Substitutions in an antibody against an anti-sigma-factor antagonist

The target was an anti-sigma-factor antagonist from Bacillaceae, possibly a single domain of the protein. Its site was a stretch of helical surface and adjoining loops, where hydrophobic and charged side chains lay close together.

Target sequence: MNGTIKPLNRGAAIRFPVKDDIRDIVDFRSAMLDRIEKGETYLTVDMSDTLVVDSAGLGILVTGYKRLQEKGGHLIIRGVRNSVKETFVQARLSDIFTFQ

Starting antibody Fv: VH: QVQLQQSGAELVRPGASVTLSCKASGYTESELLVHWVKQTPVHGLEWIGTISPFLGKTAYNQKFKGKAILTAGKSSSTAYMELRSLTSEDSAVYYCTGEFGYKDYWGQGTLVTVSA VL: DVVMTQTPLSLPVSLGDQASISCRSSQSLLNKYGSYLLHWYLQKPGQSPNLLIYKASNRASGVPDRFSGSGSGTDFTLKISRVEAEDLGVYFCSQSLYDPPTFGGGTKLEIK

Predicted complex (target, then binder):
């Protein structure tokens, strides 16, 4: 990587679960909040393998968004499949997150 | 400060059912995740199941399916566990707790004694 | 189920001693995010368990720095650098990676 300035590790994505299984979601939530607690202000969530998100999964992402906003940070969502994209639209969350 | 307040001790007869409660206070979010844990001298600590009202989901230890029913109040920060068809093997201290290994708060425990 | 084996079952000490408690799991506790989902609790007489160490090595809020956790994979250790009277009780390890979450059988820390 570059040798003069340590890059902000904001592109080191955290993977969202494939489906909304309670154990996987709890594990993801814990990992996400731990990174924010430890000082990350730009967090990328990789949803490229995610097949199903319901209102509970969206709520976890909203929690992360709110925690980052408290620090002036941003939540970035990467790789949302078309099959999942409608869930964000129906929940009126398309304007809250930054999509890539 | 988060506190989990559990309902009082229960003395019940075999074959009956009992419902235990666990009320969270000091929480700022309705996403409270509540685990229920059984403690006996013979088996130590055993996870019964988890309820998350926010996730709208429950999960059970296979050993306790059919024995325990987990529910939560929609407008309150209270979780419930119903224990059905009680036997002497259900006599134990029952704890509610938050997410293991993260904001992990335990209630004071509820003693259930099943006696003829 | 993932079996959690603690040693020793009983650990007699003098106040001021260093204490070391071992926990071994039947499967690796490394999750897909790089954390070991192994936790340590202390249950003092007449009380509920209280979290001491989470994710193998992180002290919970309010836990004195004489407590430290270490380990990886399947082998984990809790150390108390100088035992005080308030540290007496039963120590449990637990894993929360696999369903069902499981607990070790406990280690009773007691005065010689």
């Amino acid at each position: 990587m570059n040798g003069t300035i340590k890059p902000l590790n904001r592109g080191a994505a955290i993977r969202f679960p494939v489906k909304d299984d309670i154990r996987d979601i709890v594990d993801f939530r814990s990992a996400m909040l731990d990174r924010i607690e430890k000082g990350e202000t730009y967090l990328t969530v990789d949803m490229s393998d995610t097949l199903v998100v319901d209102s509970a999964g969206l709520g976890i992402l909203v929690t992360g968004y709110k925690r980052l906003q408290e620090k002036g940070g941003h939540l970035i969502i990467r790789g949302v499949r078309n099959s999942v994209k409608e869930t964000f639209v129906q929940a009126r969350l398309s304007d809250i997150f930054t999509f890539q | 400060q988060v506190q989990l307040q559990q309902s009082g001790a229960e003395l019940v007869r075999p074959g009956a059912s009992v419902t235990l409660s666990c009320k969270a206070s000091g929480y700022t979010e309705s996403e409270l995740l509540v685990h229920w844990v059984k403690q006996t001298p013979v088996h130590g600590l055993e996870w019964i199941g988890t309820i998350s009202p926010f996730l709208g989901k429950t999960a059970y230890n296979q050993k306790f399916k059919g024995k325990a029913i987990l529910t939560a109040g929609k407008s309150s920060s209270t979780a419930y566990m119903e224990l059905r068809s009680l036997t002497s093997e259900d006599s134990a201290v029952y704890y509610c707790t938050g997410e293991f290994g993260y904001k992990d708060y335990w209630g004071q425990g509820t003693l259930v004694t099943v006696s003829a | 189920d993932v079996v959690m084996t603690q040693t020793p079952l009983s650990l007699p000490v003098s106040l001021g001693d260093q204490a070391s408690i071992s926990c071994r799991s039947s499967q690796s506790l490394l999750n897909k995010y790089g954390s070991y989902l192994l936790h340590w609790y202390l249950q003092k007489p007449g009380q509920s368990p209280n979290l001491l160490i989470y994710k193998a090595s992180n002290r919970a809020s309010g836990v004195p720095d004489r407590f430290s956790g270490s380990g990886s994979g399947t082998d984990f250790t809790l150390k108390i650098s100088r035992v005080e009277a308030e540290d007496l009780g039963v120590y449990f390890c637990s894993q929360s990676l696999y369903d069902p979450p499981t607990f070790g059988g406990g280690t009773k820390l007691e005065i010689k």

All structures and binding outcomes here came from computation, and none was measured. Each round compared a variant with the incumbent, the best design so far. Antibody residues are marked heavy or light and numbered sequentially along each chain.

Round 1 tried heavy E99F in CDR-H3, where the glutamate lay against target V26 and formed a salt bridge with target R29. Per the model, the substitution probably impaired recognition, and it was dropped. The variant had no reliable docked structure, but a phenyl ring could not have replaced the charge pairing.

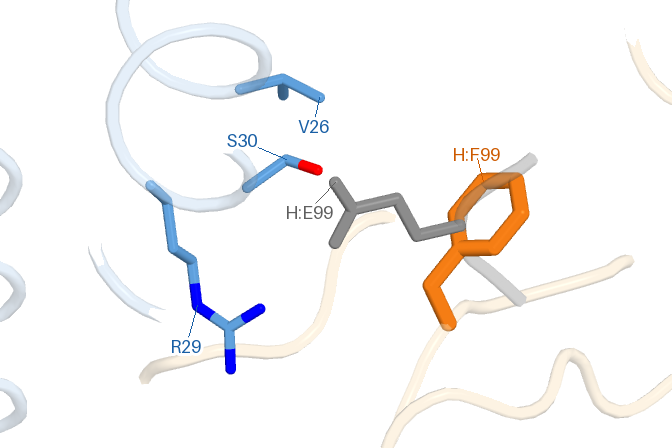
Heavy E99F with target V26, R29 and S30; close-ups show the old side chain in gray, the new one in orange and target residues in blue. These views use one predicted model apiece and draw its polar contacts as dashes; the discussion ignores those that don't recur across predictions.

Round 2 combined heavy Y102D and K103P in CDR-H3. The tyrosine rested on target L33, and the lysine sat near the like-charged target R67. Against the incumbent, predicted binding was a tie, so neither was kept. Neither new residue held a contact, and relief of charge repulsion may have offset the lost packing.

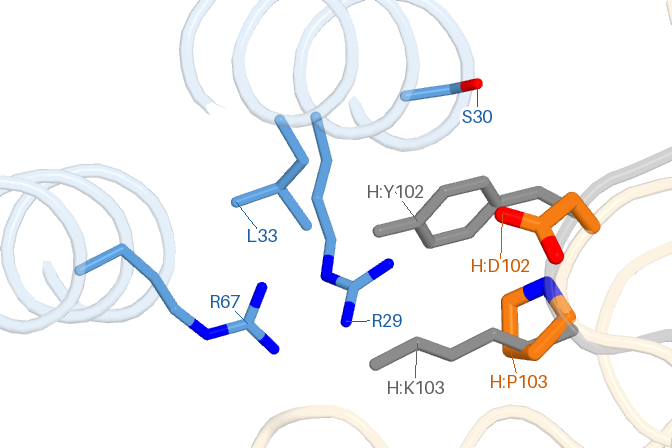
Heavy Y102D and K103P with target R29, S30, L33 and R67.

Round 3 tested light S96H in CDR-L3, where the serine grazed target R23. The modelled antibody was no more or less sticky, and the incumbent stayed. Histidine also only brushed R23. Target R29 swapped its salt bridge from heavy E99 to heavy E31, perhaps an even trade.

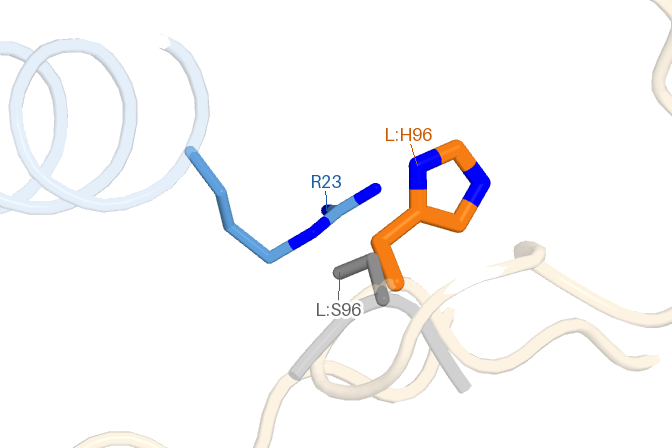
Light S96H with target R23.

Round 4 introduced light N31F in CDR-L1, replacing an asparagine at the edge of target D27. For this variant, predicted binding deteriorated, and it was discarded. No dependable pose emerged. A bulky hydrophobic ring was plausibly a poor neighbor for a carboxylate.

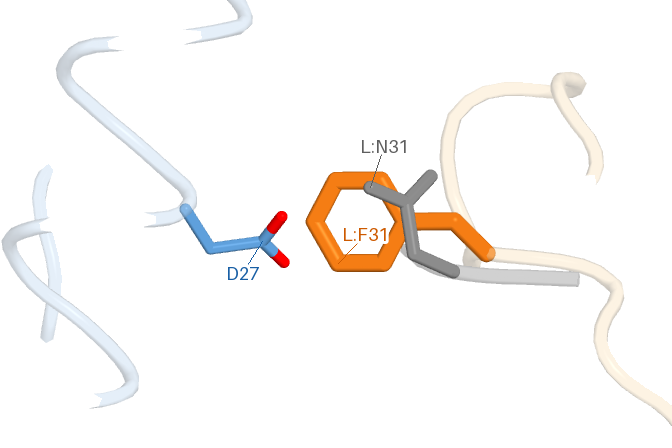
Light N31F with target D27, the variant laid onto the earlier design's pose.

Round 5 tried heavy S52A in CDR-H2, where the serine made glancing contact with target I22. The model suggested enhanced recognition, and the variant became the incumbent. Alanine packed against I22, probably because losing the hydroxyl suited this hydrophobic neighbor. Other contacts shifted too, including a new salt bridge from heavy E31 to target R29.

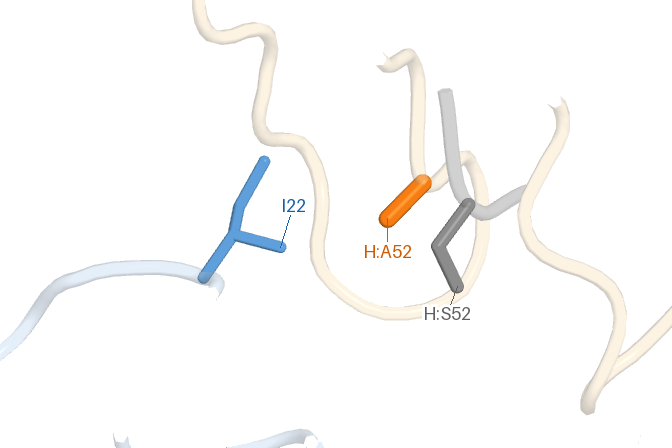
Heavy S52A with target I22.

Round 6 tested heavy E31F in CDR-H1. Besides lying against target R29 and pairing with its charge, the glutamate hydrogen-bonded to target T63. The predicted binding advantage went to the incumbent, which stayed. Phenylalanine found no stable contact, so it apparently gave up two polar interactions for little return.

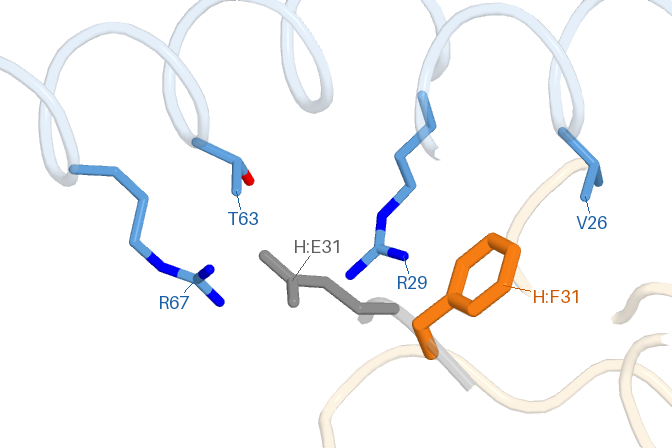
Heavy E31F with target V26, R29, T63 and R67.

Round 7 introduced light K32H in CDR-L1, where the lysine skimmed target D24. This made the antibody less sticky in the prediction, and it was not kept. Histidine gained a hydrogen bond to target R15, while heavy Y102 left target E37. These mixed changes did not clearly explain the decline.

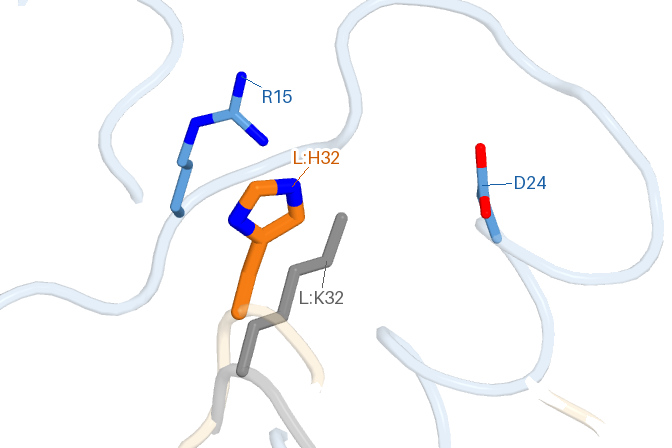
Light K32H with target R15 and D24.

Round 8 tried heavy K57P in CDR-H2. The lysine lay along target D20 and I22 and formed a salt bridge with D20. Predicted binding deteriorated sharply, and the lysine was retained. The variant could not be placed with confidence. Proline lacked both the charge and the long aliphatic stem, and may also have distorted the loop.

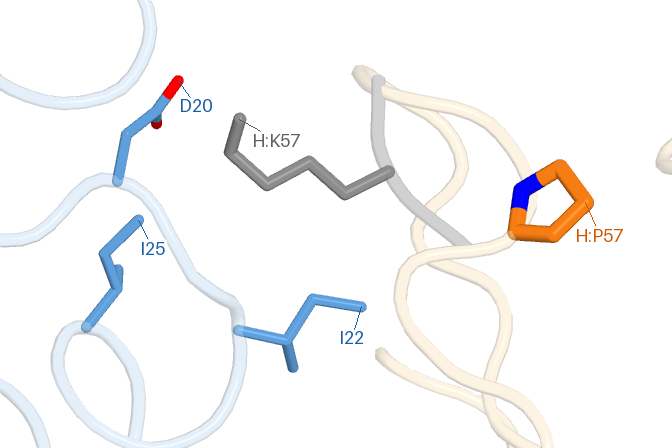
Heavy K57P with target D20, I22 and I25, the variant laid onto the earlier design's pose.

Round 9 paired light K32Q with light P101Y in CDR-L3. The lysine had only slight contact with target D24, as did the proline with target R23. Per the model, the pair probably enhanced recognition, and both joined heavy S52A in the incumbent. Glutamine brushed target R15, tyrosine packed against R23, and the light L97 backbone hydrogen-bonded to R23. Aromatic rings pair well with arginine, a plausible explanation, but neither substitution was tested alone.

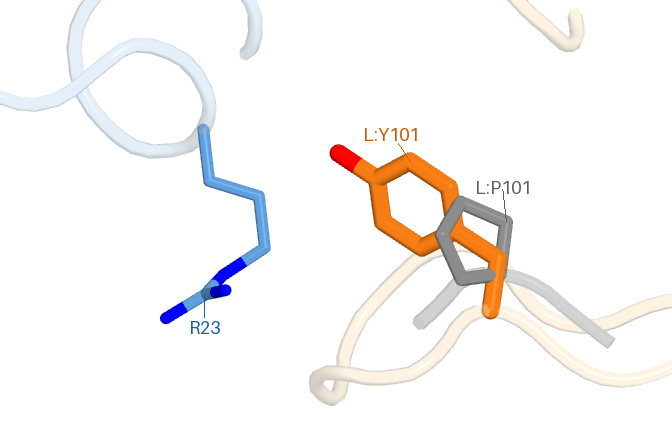
Light P101Y with target R23.

Round 10 tested heavy L55V in CDR-H2, where the leucine packed against target I22 and I25. In computed binding, the incumbent had the advantage and remained. Valine sat against target S55 and A56 instead, and heavy T50 lost its contact with I22. The shorter branch probably could not reach the two isoleucines.

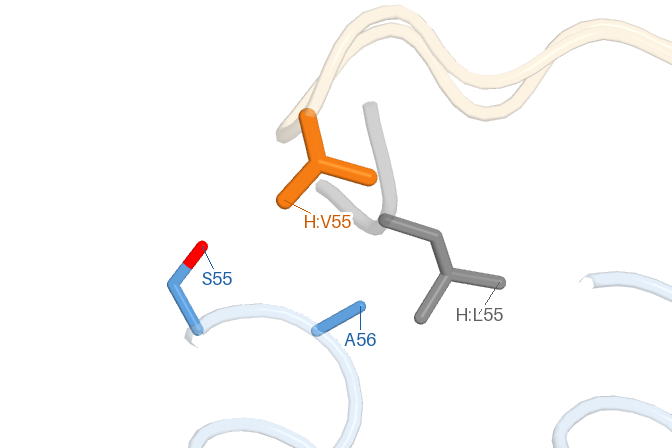
Heavy L55V with target S55 and A56, the old binder laid onto the new pose.

Round 11 introduced light Y33I in CDR-L1. The tyrosine nestled among target I14, D27, F28 and A31 and hydrogen-bonded to the backbone of target R15. The modelled antibody became far less sticky, and the substitution was dropped. Its pose was uncertain. Isoleucine kept hydrophobic character but offered neither the broad ring nor the hydroxyl that this pocket seemed to favor.

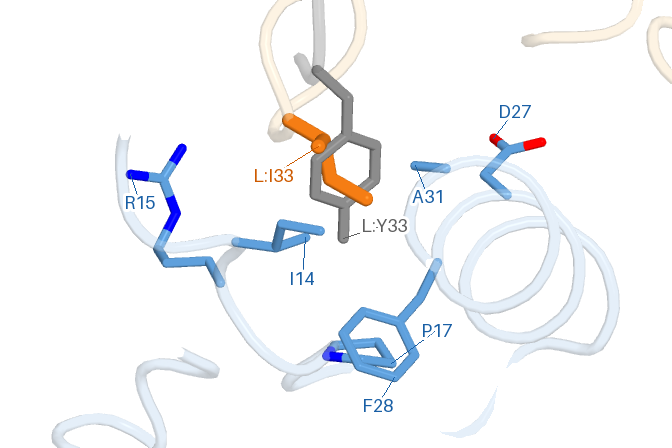
Light Y33I with target I14, R15, P17, D27, F28 and A31.

Round 12 tried heavy F100E in CDR-H3, at a position with no persistent target contact. For this variant, predicted binding improved, and it became the incumbent. The glutamate made no lasting contact either, so any effect was presumably indirect. Heavy L33 gained packing on target I22, heavy K57 gained a salt bridge to target D54, and heavy E99 paired with target R23 instead of R29. Light K55 and L97 lost hydrogen bonds, leaving the cause unclear.

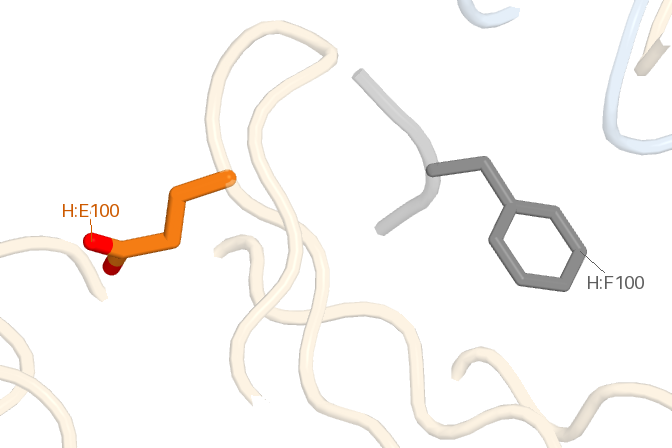
Heavy F100E, the old binder laid onto the new pose, with no target residue close enough to draw.

Round 13 tested heavy E99D, shortening the side chain that now formed a salt bridge with target R23. The model indicated severely impaired recognition, and the glutamate stayed. Aspartate held no contact, and heavy Y102 lost its packing and hydrogen bond with target D27. Together with heavy E99F, this suggested that the position needed both negative charge and reach.

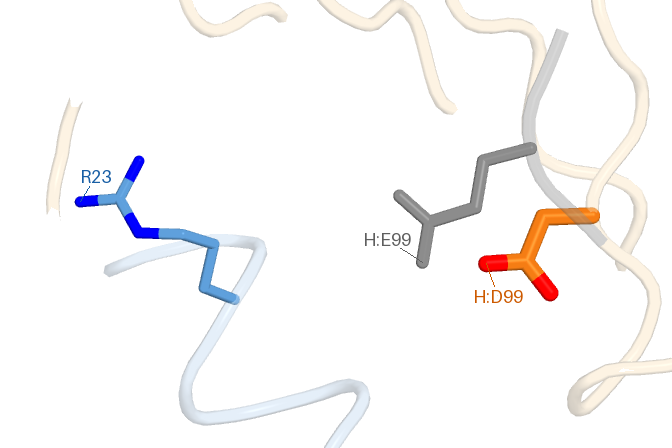
Heavy E99D with target R23.

Round 14 introduced heavy E29L in CDR-H1, where the glutamate had no regular partner on the target. Predicted binding favored the incumbent, which was kept. Leucine found no partner either, and the contacts offered no explanation.

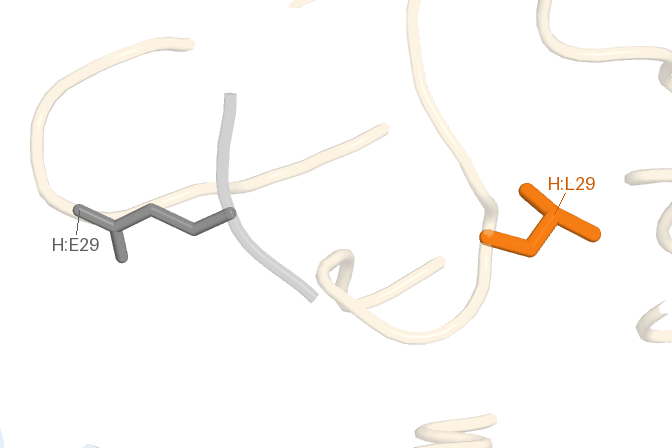
Heavy E29L, the old binder laid onto the new pose, with no target residue close enough to draw.

Round 15 combined heavy F54I in CDR-H2 with heavy E99D. The phenylalanine grazed target V26, and the glutamate paired with target R23. The pair made the antibody far less sticky in the model, and both were discarded. Neither new residue kept a contact, and heavy K57 lost its salt bridge to target D20. Heavy E99D had already caused a large predicted loss alone, so the effect of heavy F54I remained unknown.

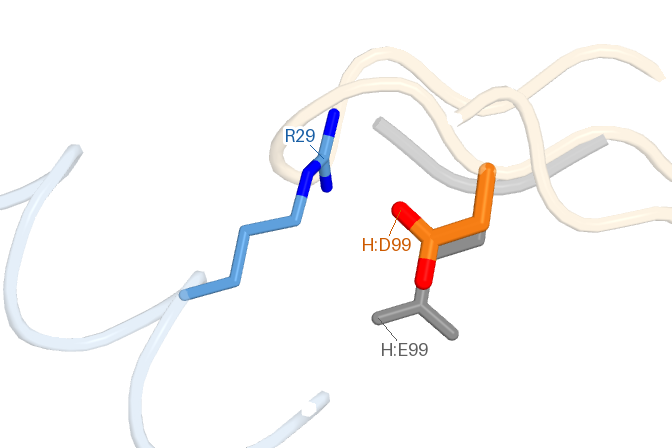
Heavy E99D with target R29, the old binder laid onto the new pose.

The best design overall was the round 12 variant, carrying heavy S52A and F100E with light K32Q and P101Y. Its predicted binding was far better than that of the start, and its interface was modelled with confidence.

Final antibody Fv: VH: QVQLQQSGAELVRPGASVTLSCKASGYTESELLVHWVKQTPVHGLEWIGTIAPFLGKTAYNQKFKGKAILTAGKSSSTAYMELRSLTSEDSAVYYCTGEEGYKDYWGQGTLVTVSA VL: DVVMTQTPLSLPVSLGDQASISCRSSQSLLNQYGSYLLHWYLQKPGQSPNLLIYKASNRASGVPDRFSGSGSGTDFTLKISRVEAEDLGVYFCSQSLYDPYTFGGGTKLEIK

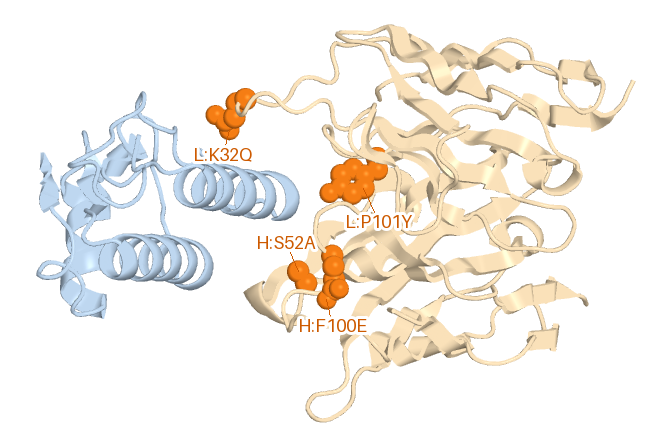
The whole final complex, with the target in pale blue, the binder in pale orange and side chains that differ from the start as orange spheres.

The predictions favored hydrophobic cover for target I22, I25 and V26, with a small alanine at heavy 52 and a full-length leucine at heavy 55, alongside heavy L33 and T50. They favored tyrosine at light 33 for the pocket around target I14, F28 and A31. Long charged side chains suited the surrounding charges: lysine at heavy 57 for target D20 and D54, and glutamates at heavy 31 and 99 for target R29 and R23. Light N31, Q32 and Y101 added hydrogen bonds to target D27, R15 and R23, respectively, although the last two were only introduced together. Glutamate was also preferred at heavy 29 and 100, without direct contact.

The changes to avoid, by these predictions, were phenylalanine at heavy 31, heavy 99 or light 31, shorter side chains at heavy 55 or 99, histidine at light 32, proline at heavy 57, and loss of the tyrosine at light 33.